Student: The target is an anti-sigma factor antagonist from Saccharothrix, possibly just one domain of it, and the binder is a 63-residue minibinder.

Target sequence: MAEQPDVERALSLETTETDGVVVVAVVGEVDMATSPPVRAEVSRRLDARPAALVLDLRRVVFFGTTGISMLVEAEHHARRLGVPLGIAANQACVLRPLAATEVDTLLTVRPDPAAAIEAVLPESQ

Starting binder: SRDRIIERWLIELKFFLPYIEENGSEDDDDEELQEELKEVFRKLLKELLRKLRRARRRRRRNN

A model of the two together, with the target as the first chain:
Amino acid sequence: MAEQPDVERALSLETTETDGVVVVAVVGEVDMATSPPVRAEVSRRLDARPAALVLDLRRVVFFGTTGISMLVEAEHHARRLGVPLGIAANQACVLRPLAATEVDTLLTVRPDPAAAIEAVLPESQ
Amino acid sequence: SRDRIIERWLIELKFFLPYIEENGSEDDDDEELQEELKEVFRKLLKELLRKLRRARRRRRRNN
Repeated sequence: MAEQPDVERALSLETTETDGVVVVAVVGEVDMATSPPVRAEVSRRLDARPAALVLDLRRVVFFGTTGISMLVEAEHHARRLGVPLGIAANQACVLRPLAATEVDTLLTVRPDPAAAIEAVLPESQ
Repeated sequence: SRDRIIERWLIELKFFLPYIEENGSEDDDDEELQEELKEVFRKLLKELLRKLRRARRRRRRNN
């Protein structure tokens, strides 16, 4: 029987849905050990083709290469399905790696979930 | 705390390379994703090297 590390206590997810928009809030540290449940939840929610999905990263306190690859993969997945994807983040530990990799040019990044939702929904047709 | 952050990035980047190589060896239709991840790797490596050079300069100033 495999040991259960405390990785689940190092990261938690809070998913909500309002008017077809899914917000997945991530709390804690995003690294190779903690990212699998995040990737799984995002993939599952995208596959249901919501009106939009927002990843709320405002309570993330570590965000490295795993976090960056997770966002690139999620954007690629969302594009294949025609699902708008938004990212909510306002802290340096997320924004700096995104800027350094220029991945912020591939994503819609806003300071909070409401702004991200507004940016990705086609309300202004 | 900066040295700890740099060390964590090193660990993360170390595992990112095999991840890229594993996906790059598969013959699938995710070529665009593969190229995006390779570019991310290059930019992260560049940023890590910049942080290491800055950390060495700080250590020399504090002699």

What is the site like?

Tutor: The binder's two helices lie across target helices and loops, where nonpolar residues such as Phe62 and Val72 mix with threonines and acidic side chains. All structures here, and every verdict on whether an edit strengthens, weakens or maintains binding, are computed rather than measured.

Student: Round 1 is Glu36His/Leu37Val. Both original residues touch target Val72, and Leu37 also meets target Ser69. What happens?

Tutor: Predicted affinity falls, and no reliable pose emerges. Valine may be too short to replace leucine, though the histidine could also be responsible.

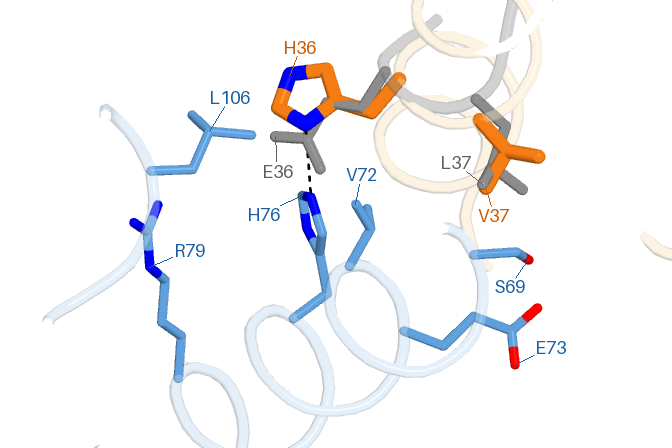
Glu36His/Leu37Val near target Ser69, Val72 and Glu73, with old side chains gray, new ones orange and target residues blue. Here and below, any dashes link polar atoms that lie close in one sampled model; some don't hold up in repeat predictions, and the text doesn't count them.

Student: Next comes Asp29Asn/Val40Leu. Loop residue Asp29 has no lasting contact, while Val40 rests on target Ile68 and Thr101.

Tutor: The predicted effect is negative, with the binder's placement uncertain. Leucine might crowd a space suited to valine.

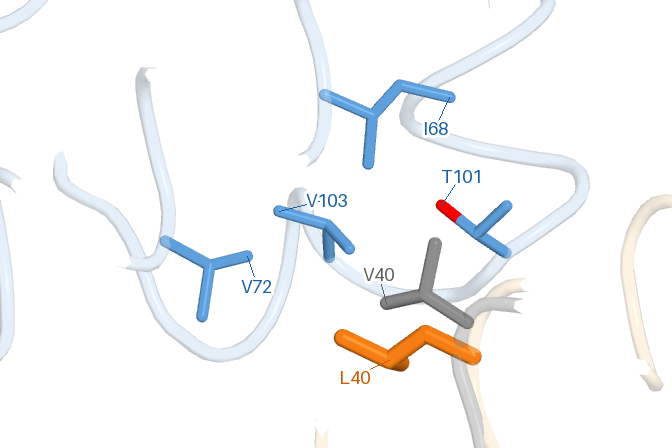
Val40Leu with target Ile68, Val72, Thr101 and Val103.

Student: What about Trp9Gln/Arg57Ala? Trp9 lies against target Phe62 and Pro97, and Arg57 has no regular partner.

Tutor: Predicted affinity rises, making this the working design. Gln9 keeps target Phe62 but gives up Pro97, Ala57 stays uninvolved, and binder Glu12 loses a hydrogen bond to target Thr65. A large ring seems unnecessary here, but these contacts don't explain the gain.

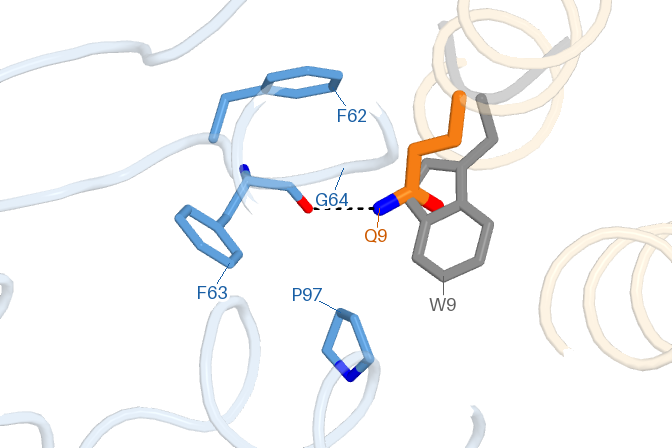
Trp9Gln beside target Phe62, Phe63 and Pro97.

Student: Round 4 is Phe15Val/Leu37Ile. Phe15 touches target Met32, and Leu37 covers target Ser69 and Val72.

Tutor: Predicted affinity falls, without a dependable pose. Both replacements branch next to the backbone, which helices tend to disfavor, so either could contribute.

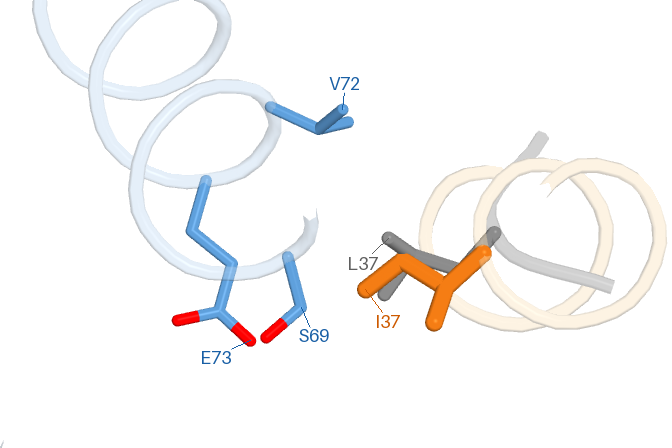
Leu37Ile near target Ser69, Val72 and Glu73.

Student: And Lys43Asp/Leu44Val? Lys43 touches target Thr101 and forms a salt bridge with Glu102; Leu44 contacts target Thr65, Ile68 and Thr101.

Tutor: The predicted effect is strongly negative, and no convincing complex forms. Aspartate would put like charge near target Glu102, while valine probably fills less of the neighboring space.

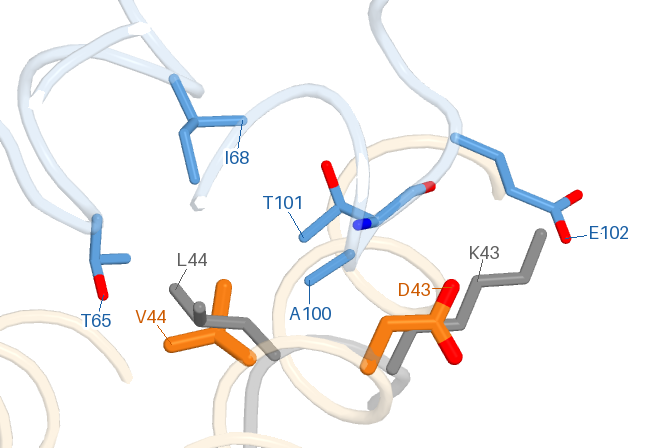
Lys43Asp/Leu44Val with target Thr65, Ile68, Thr101 and Glu102.

Student: Round 6 brings Leu13Ile/Leu33Tyr. Leu13 grazes target Thr65, and Leu33 sits on target Val72, Glu73 and His76.

Tutor: Predicted affinity falls sharply, leaving the pose unresolved. Tyrosine may be too bulky there, or isoleucine may disturb the first helix.

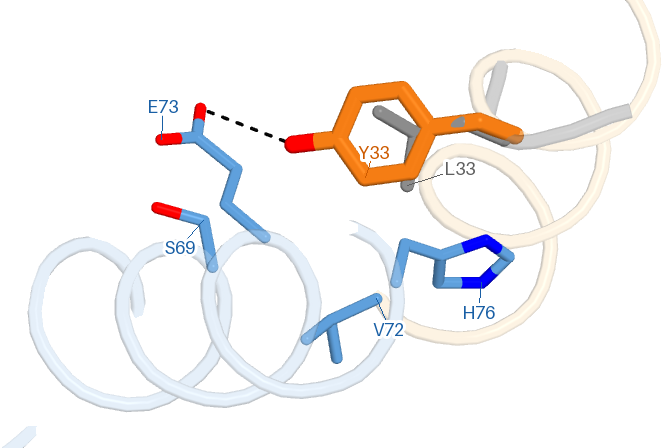
Leu33Tyr near target Val72, Glu73 and His76.

Student: How about Glu32His/Leu44Tyr? Binder Glu32 only brushes target His76, while Leu44 meets target Thr65, Ile68 and Thr101.

Tutor: The predicted effect is positive, and both edits carry forward. Tyr44 keeps those partners and adds target Gly64 and Pro97, while binder Glu12 gains packing on target Thr65 and Thr66. His32 makes no lasting contact, so tyrosine's longer reach is the likelier explanation, though it isn't tested alone.

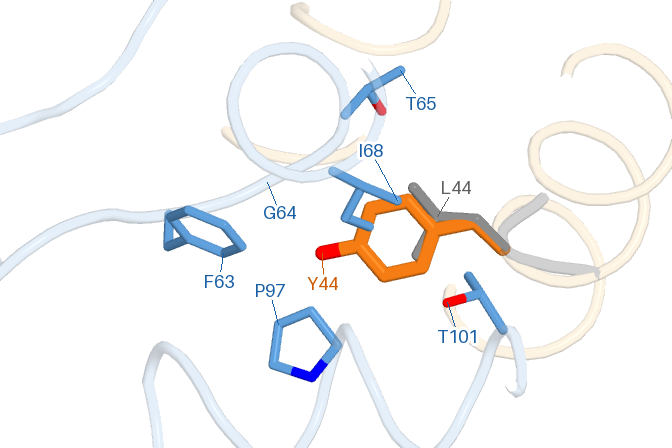
Leu44Tyr among target Gly64, Thr65, Ile68, Pro97 and Thr101.

Student: Round 8 is Asn23Met/Glu36Leu. Asn23 has no regular partner, and Glu36 now rests on target Leu106.

Tutor: Predicted affinity is essentially unchanged, so the working design stays. Met23 remains unengaged, and Leu36 touches target Val72 as well as Leu106. Binder Leu13 gains a backbone hydrogen bond, but Leu33 and Tyr44 lose some packing, so the changes may cancel.

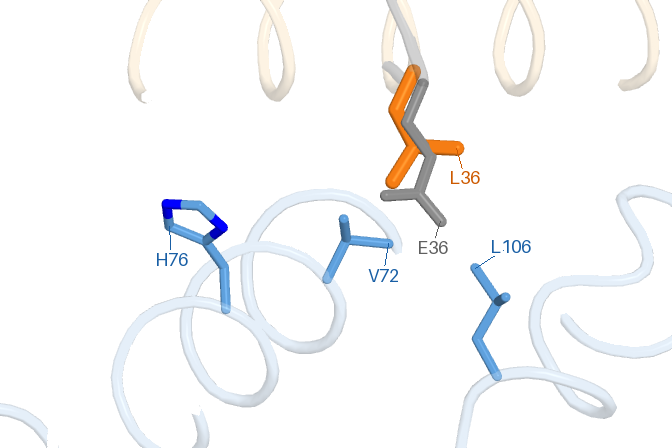
Glu36Leu with target Val72, His76 and Leu106.

Student: Then Leu37Phe/Val40Leu? Leu37 contacts target Ser69 and Val72, and Val40 contacts target Thr101 and Val103.

Tutor: Predicted affinity falls. Both keep their partners, and Phe37 adds target Glu73. Among other shifts, however, binder Leu33 leaves target His76 and binder Lys43 stops packing on target Thr101. The extra bulk may displace its neighbors.

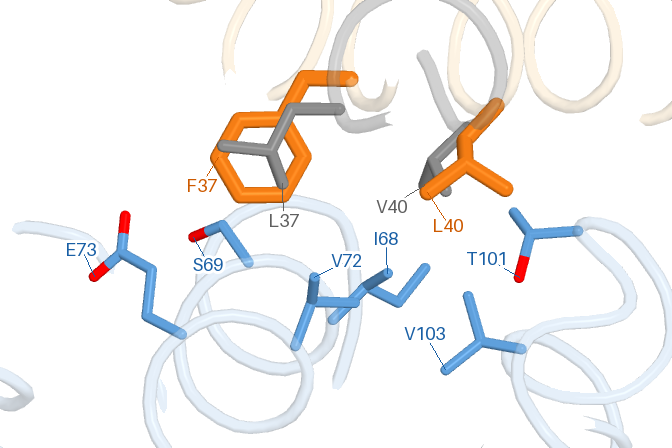
Leu37Phe/Val40Leu against target Ser69, Val72, Glu73, Thr101 and Val103.

Student: Round 10 is Gln9Leu/Leu37Phe. Gln9 touches target Phe62 and hydrogen-bonds to the backbone of target Phe63; Leu37 still covers target Ser69 and Val72.

Tutor: The predicted effect is heavily negative, with no trustworthy pose. Leucine's side chain cannot make glutamine's hydrogen bond, which may compound a poor fit by Phe37.

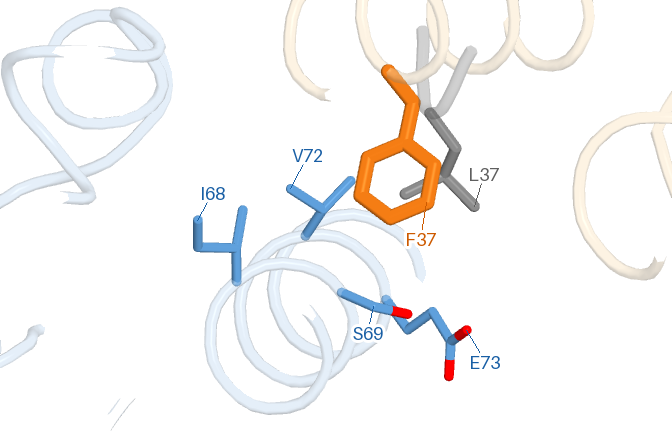
Leu37Phe near target Ile68, Ser69, Val72 and Glu73.

Student: What of Glu12Pro/Leu33Val? Glu12 contacts target Asp31 and hydrogen-bonds to the backbone of target Thr65 and Thr66, plus Thr66's side chain. Leu33 touches target Glu73 and His76.

Tutor: Predicted affinity falls steeply, and the placement is unclear. Proline removes the carboxylate that accepts those bonds and probably distorts the helix. Shortening binder position 33 may add to the loss.

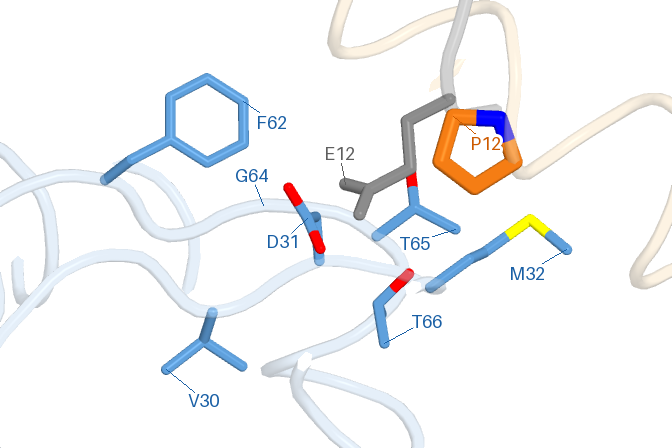
Glu12Pro near target Asp31, Met32, Thr65 and Thr66.

Student: Round 12 is Glu12Val/His32Tyr. Glu12 has those same bonds, and binder His32 has no steady partner.

Tutor: The predicted effect is very negative, again without a settled pose. Valine distorts a helix less than proline but also lacks a carboxylate, suggesting that the hydrogen bonds themselves matter.

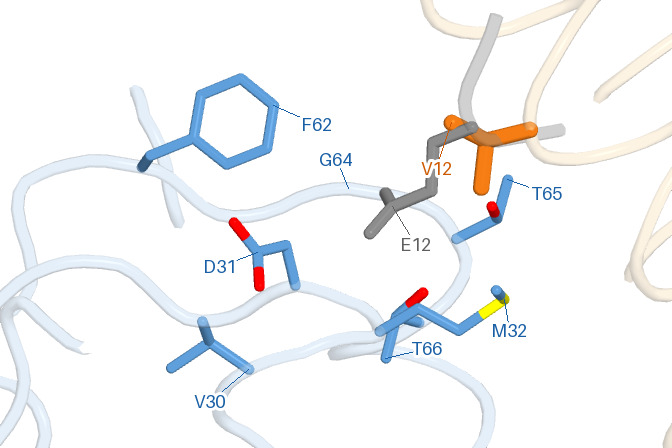
Glu12Val near target Asp31, Gly64, Thr65 and Thr66.

Student: And Arg8Asn/Phe16Leu? Arg8 forms salt bridges with target Glu29 and Asp31 and leans on Phe62. Phe16 covers target Thr65 and Thr66.

Tutor: Predicted affinity falls a long way, and no pose is credible. Asparagine lacks arginine's charge and length, and leucine offers less surface than phenylalanine; either loss could matter.

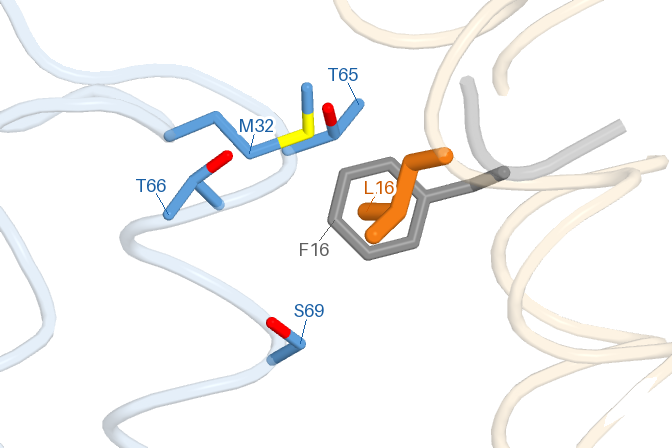
Phe16Leu with target Met32, Thr65, Thr66 and Ser69.

Student: Round 14 is Leu33Val/Leu37Gln. Leu33 meets target Glu73 and His76, and Leu37 meets target Ser69 and Val72.

Tutor: There is a large negative predicted effect, and the binder finds no definite position. Shortening one leucine and making the other polar plausibly weakens the packing along this target helix.

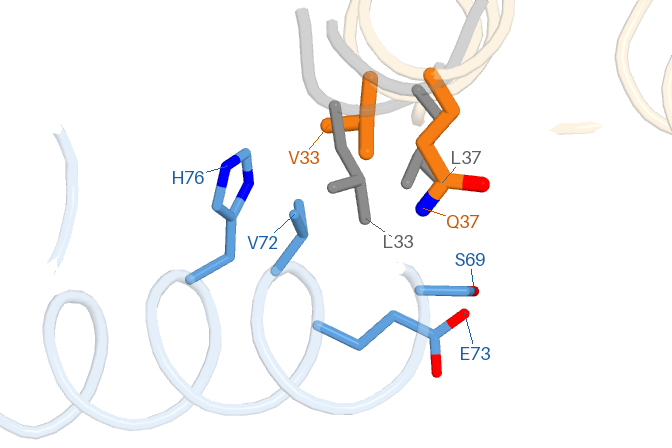
Leu33Val/Leu37Gln facing target Ser69, Val72, Glu73 and His76.

Student: What about Phe15Gly/Ile20Trp? Phe15 rests on target Met32, while Ile20 has no lasting target contact.

Tutor: Predicted affinity rises, and this becomes the working design. Gly15 hardly reaches target Met32, and Trp20 finds no steady partner. Binder Phe16 gains target Ser69, while binder Glu12 stops packing on target Thr66. The ring at position 15 appears dispensable, but the contacts leave the improvement largely unexplained.

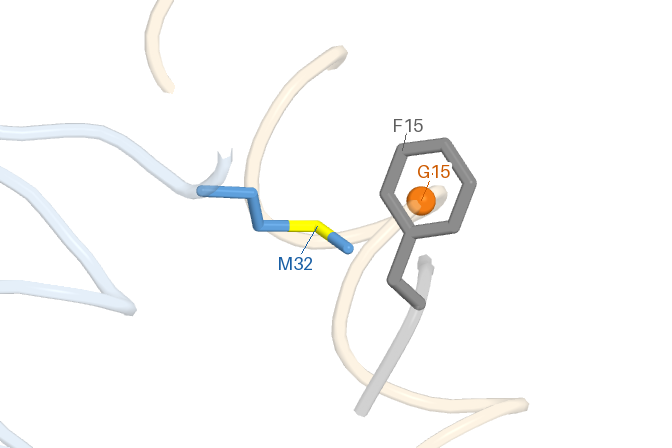
Phe15Gly beside target Met32.

Student: Round 16 is Tyr44Arg/Glu47Asp. Tyr44 spans target Gly64, Thr65, Ile68, Pro97 and Thr101, and Glu47 touches target Ala100.

Tutor: The predicted effect is positive, so both edits are kept. Arg44 retains those partners except Gly64, and Asp47 stays on target Ala100. Binder Glu12 trades its bond to the target Thr66 side chain for one to the Met32 backbone, and gains target Gly64. Arginine makes no salt bridge, so its long chain may serve as packing, but neither edit can take sole credit.

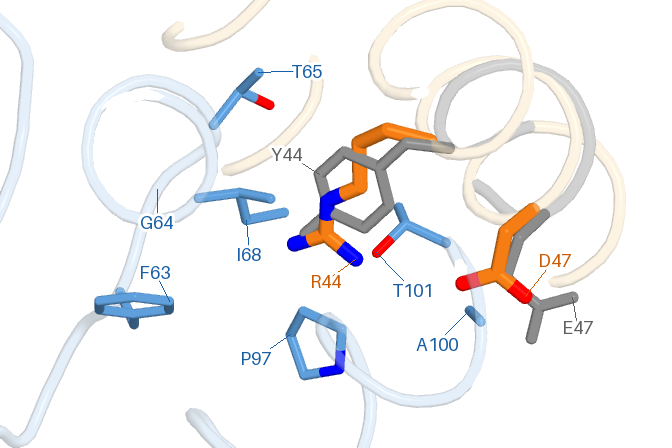
Tyr44Arg/Glu47Asp with target Thr65, Ile68, Pro97, Ala100 and Thr101.

Student: Next is Arg8Trp/Asp27Gln. Arg8 pairs with target Glu29 and Asp31 and touches Phe62; Asp27 just skims target Arg80.

Tutor: Predicted affinity falls drastically, with no reliable pose. Tryptophan offers bulk but, like asparagine, no positive charge, which points to the lost salt bridges.

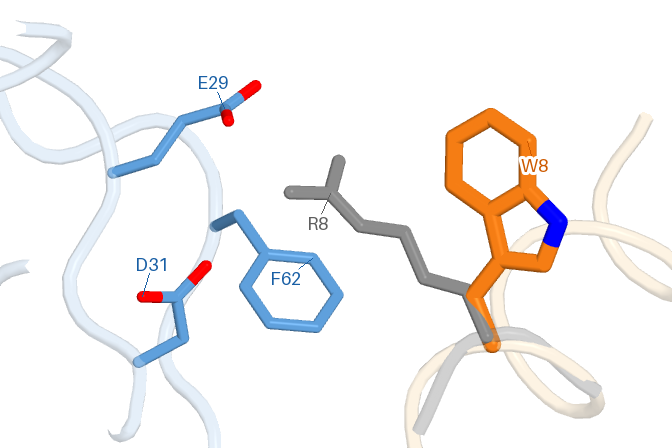
Arg8Trp, laid onto the earlier design's pose, near target Glu29, Asp31 and Phe62.

Student: How about Leu13Asn/Arg50Lys? Leu13 lies against target Thr65, and Arg50 has no regular partner.

Tutor: The predicted effect is strongly negative. Asn13 hydrogen-bonds to target Thr65, and Lys50 stays uninvolved. Despite some new packing elsewhere, binder Glu12, Val40 and Phe41 lose target Phe62, Val103 and Thr65, respectively. The new bond apparently cannot replace leucine's nonpolar fit.

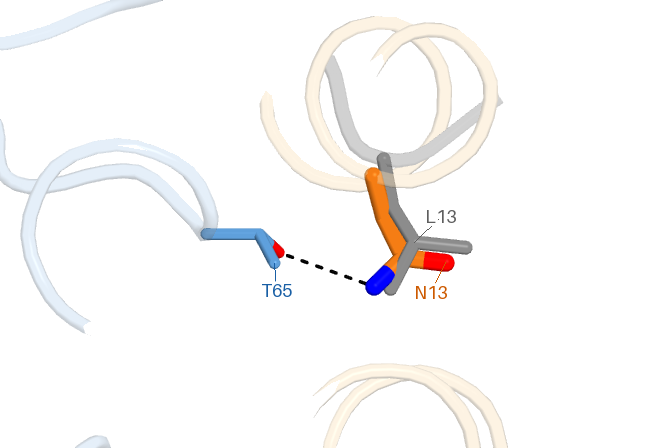
Leu13Asn beside target Thr65.

Student: Round 19 is Leu13Asn/His32Glu. Leu13 touches target Thr65, and binder His32 has no lasting contact.

Tutor: Predicted affinity falls sharply. Asn13 both touches and hydrogen-bonds to target Thr65, while binder Glu32 is unengaged. Binder Glu12 and Val40 lose the same partners as before. Two large losses with different companion edits implicate asparagine, perhaps because it unsettles the helix or its packing.

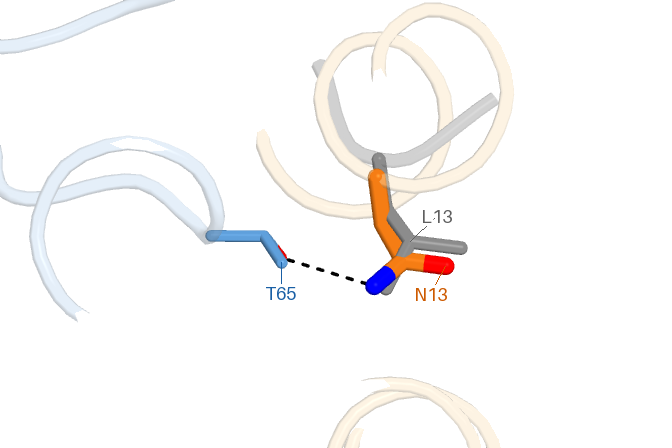
Leu13Asn with target Thr65.

Student: Which design is best overall?

Tutor: The one from round 16, with a confidently modelled interface and predicted affinity far above the start. It carries Trp9Gln/Phe15Gly/Ile20Trp/Glu32His/Leu44Arg/Glu47Asp/Arg57Ala.

Final binder: SRDRIIERQLIELKGFLPYWEENGSEDDDDEHLQEELKEVFRKRLKDLLRKLRRARARRRRNN

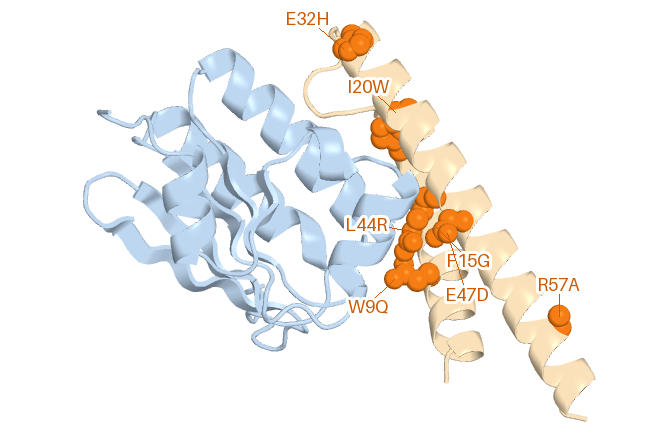
The whole final complex, with the target pale blue, the binder pale orange and side chains that differ from the start as orange spheres.

Student: So what does this target want from a binder?

Tutor: On the binder's first helix, the predictions favor Arg8's positive charge against target Glu29 and Asp31, and Glu12's carboxylate against the backbone of target Met32, Thr65 and Thr66. Gln9 can bond to the target Phe63 backbone, while Leu13 and Phe16 supply nonpolar packing around target Thr65.

On the second helix, they favor leucines at 33 and 37 along the target surface from Ser69 to His76, and a compact valine at 40 against target Thr101 and Val103. Lys43 complements target Glu102, and position 44 suits a long side chain, tyrosine or arginine, reaching target Pro97. Binder positions 15 and 36 look more tolerant.

The predictions argue against removing the charge at binder positions 8 or 12, reversing it at 43, putting asparagine at 13, or reshaping the leucines at 33 and 37. Because every edit comes in a pair, these preferences are inferences, firmest where several rounds agree.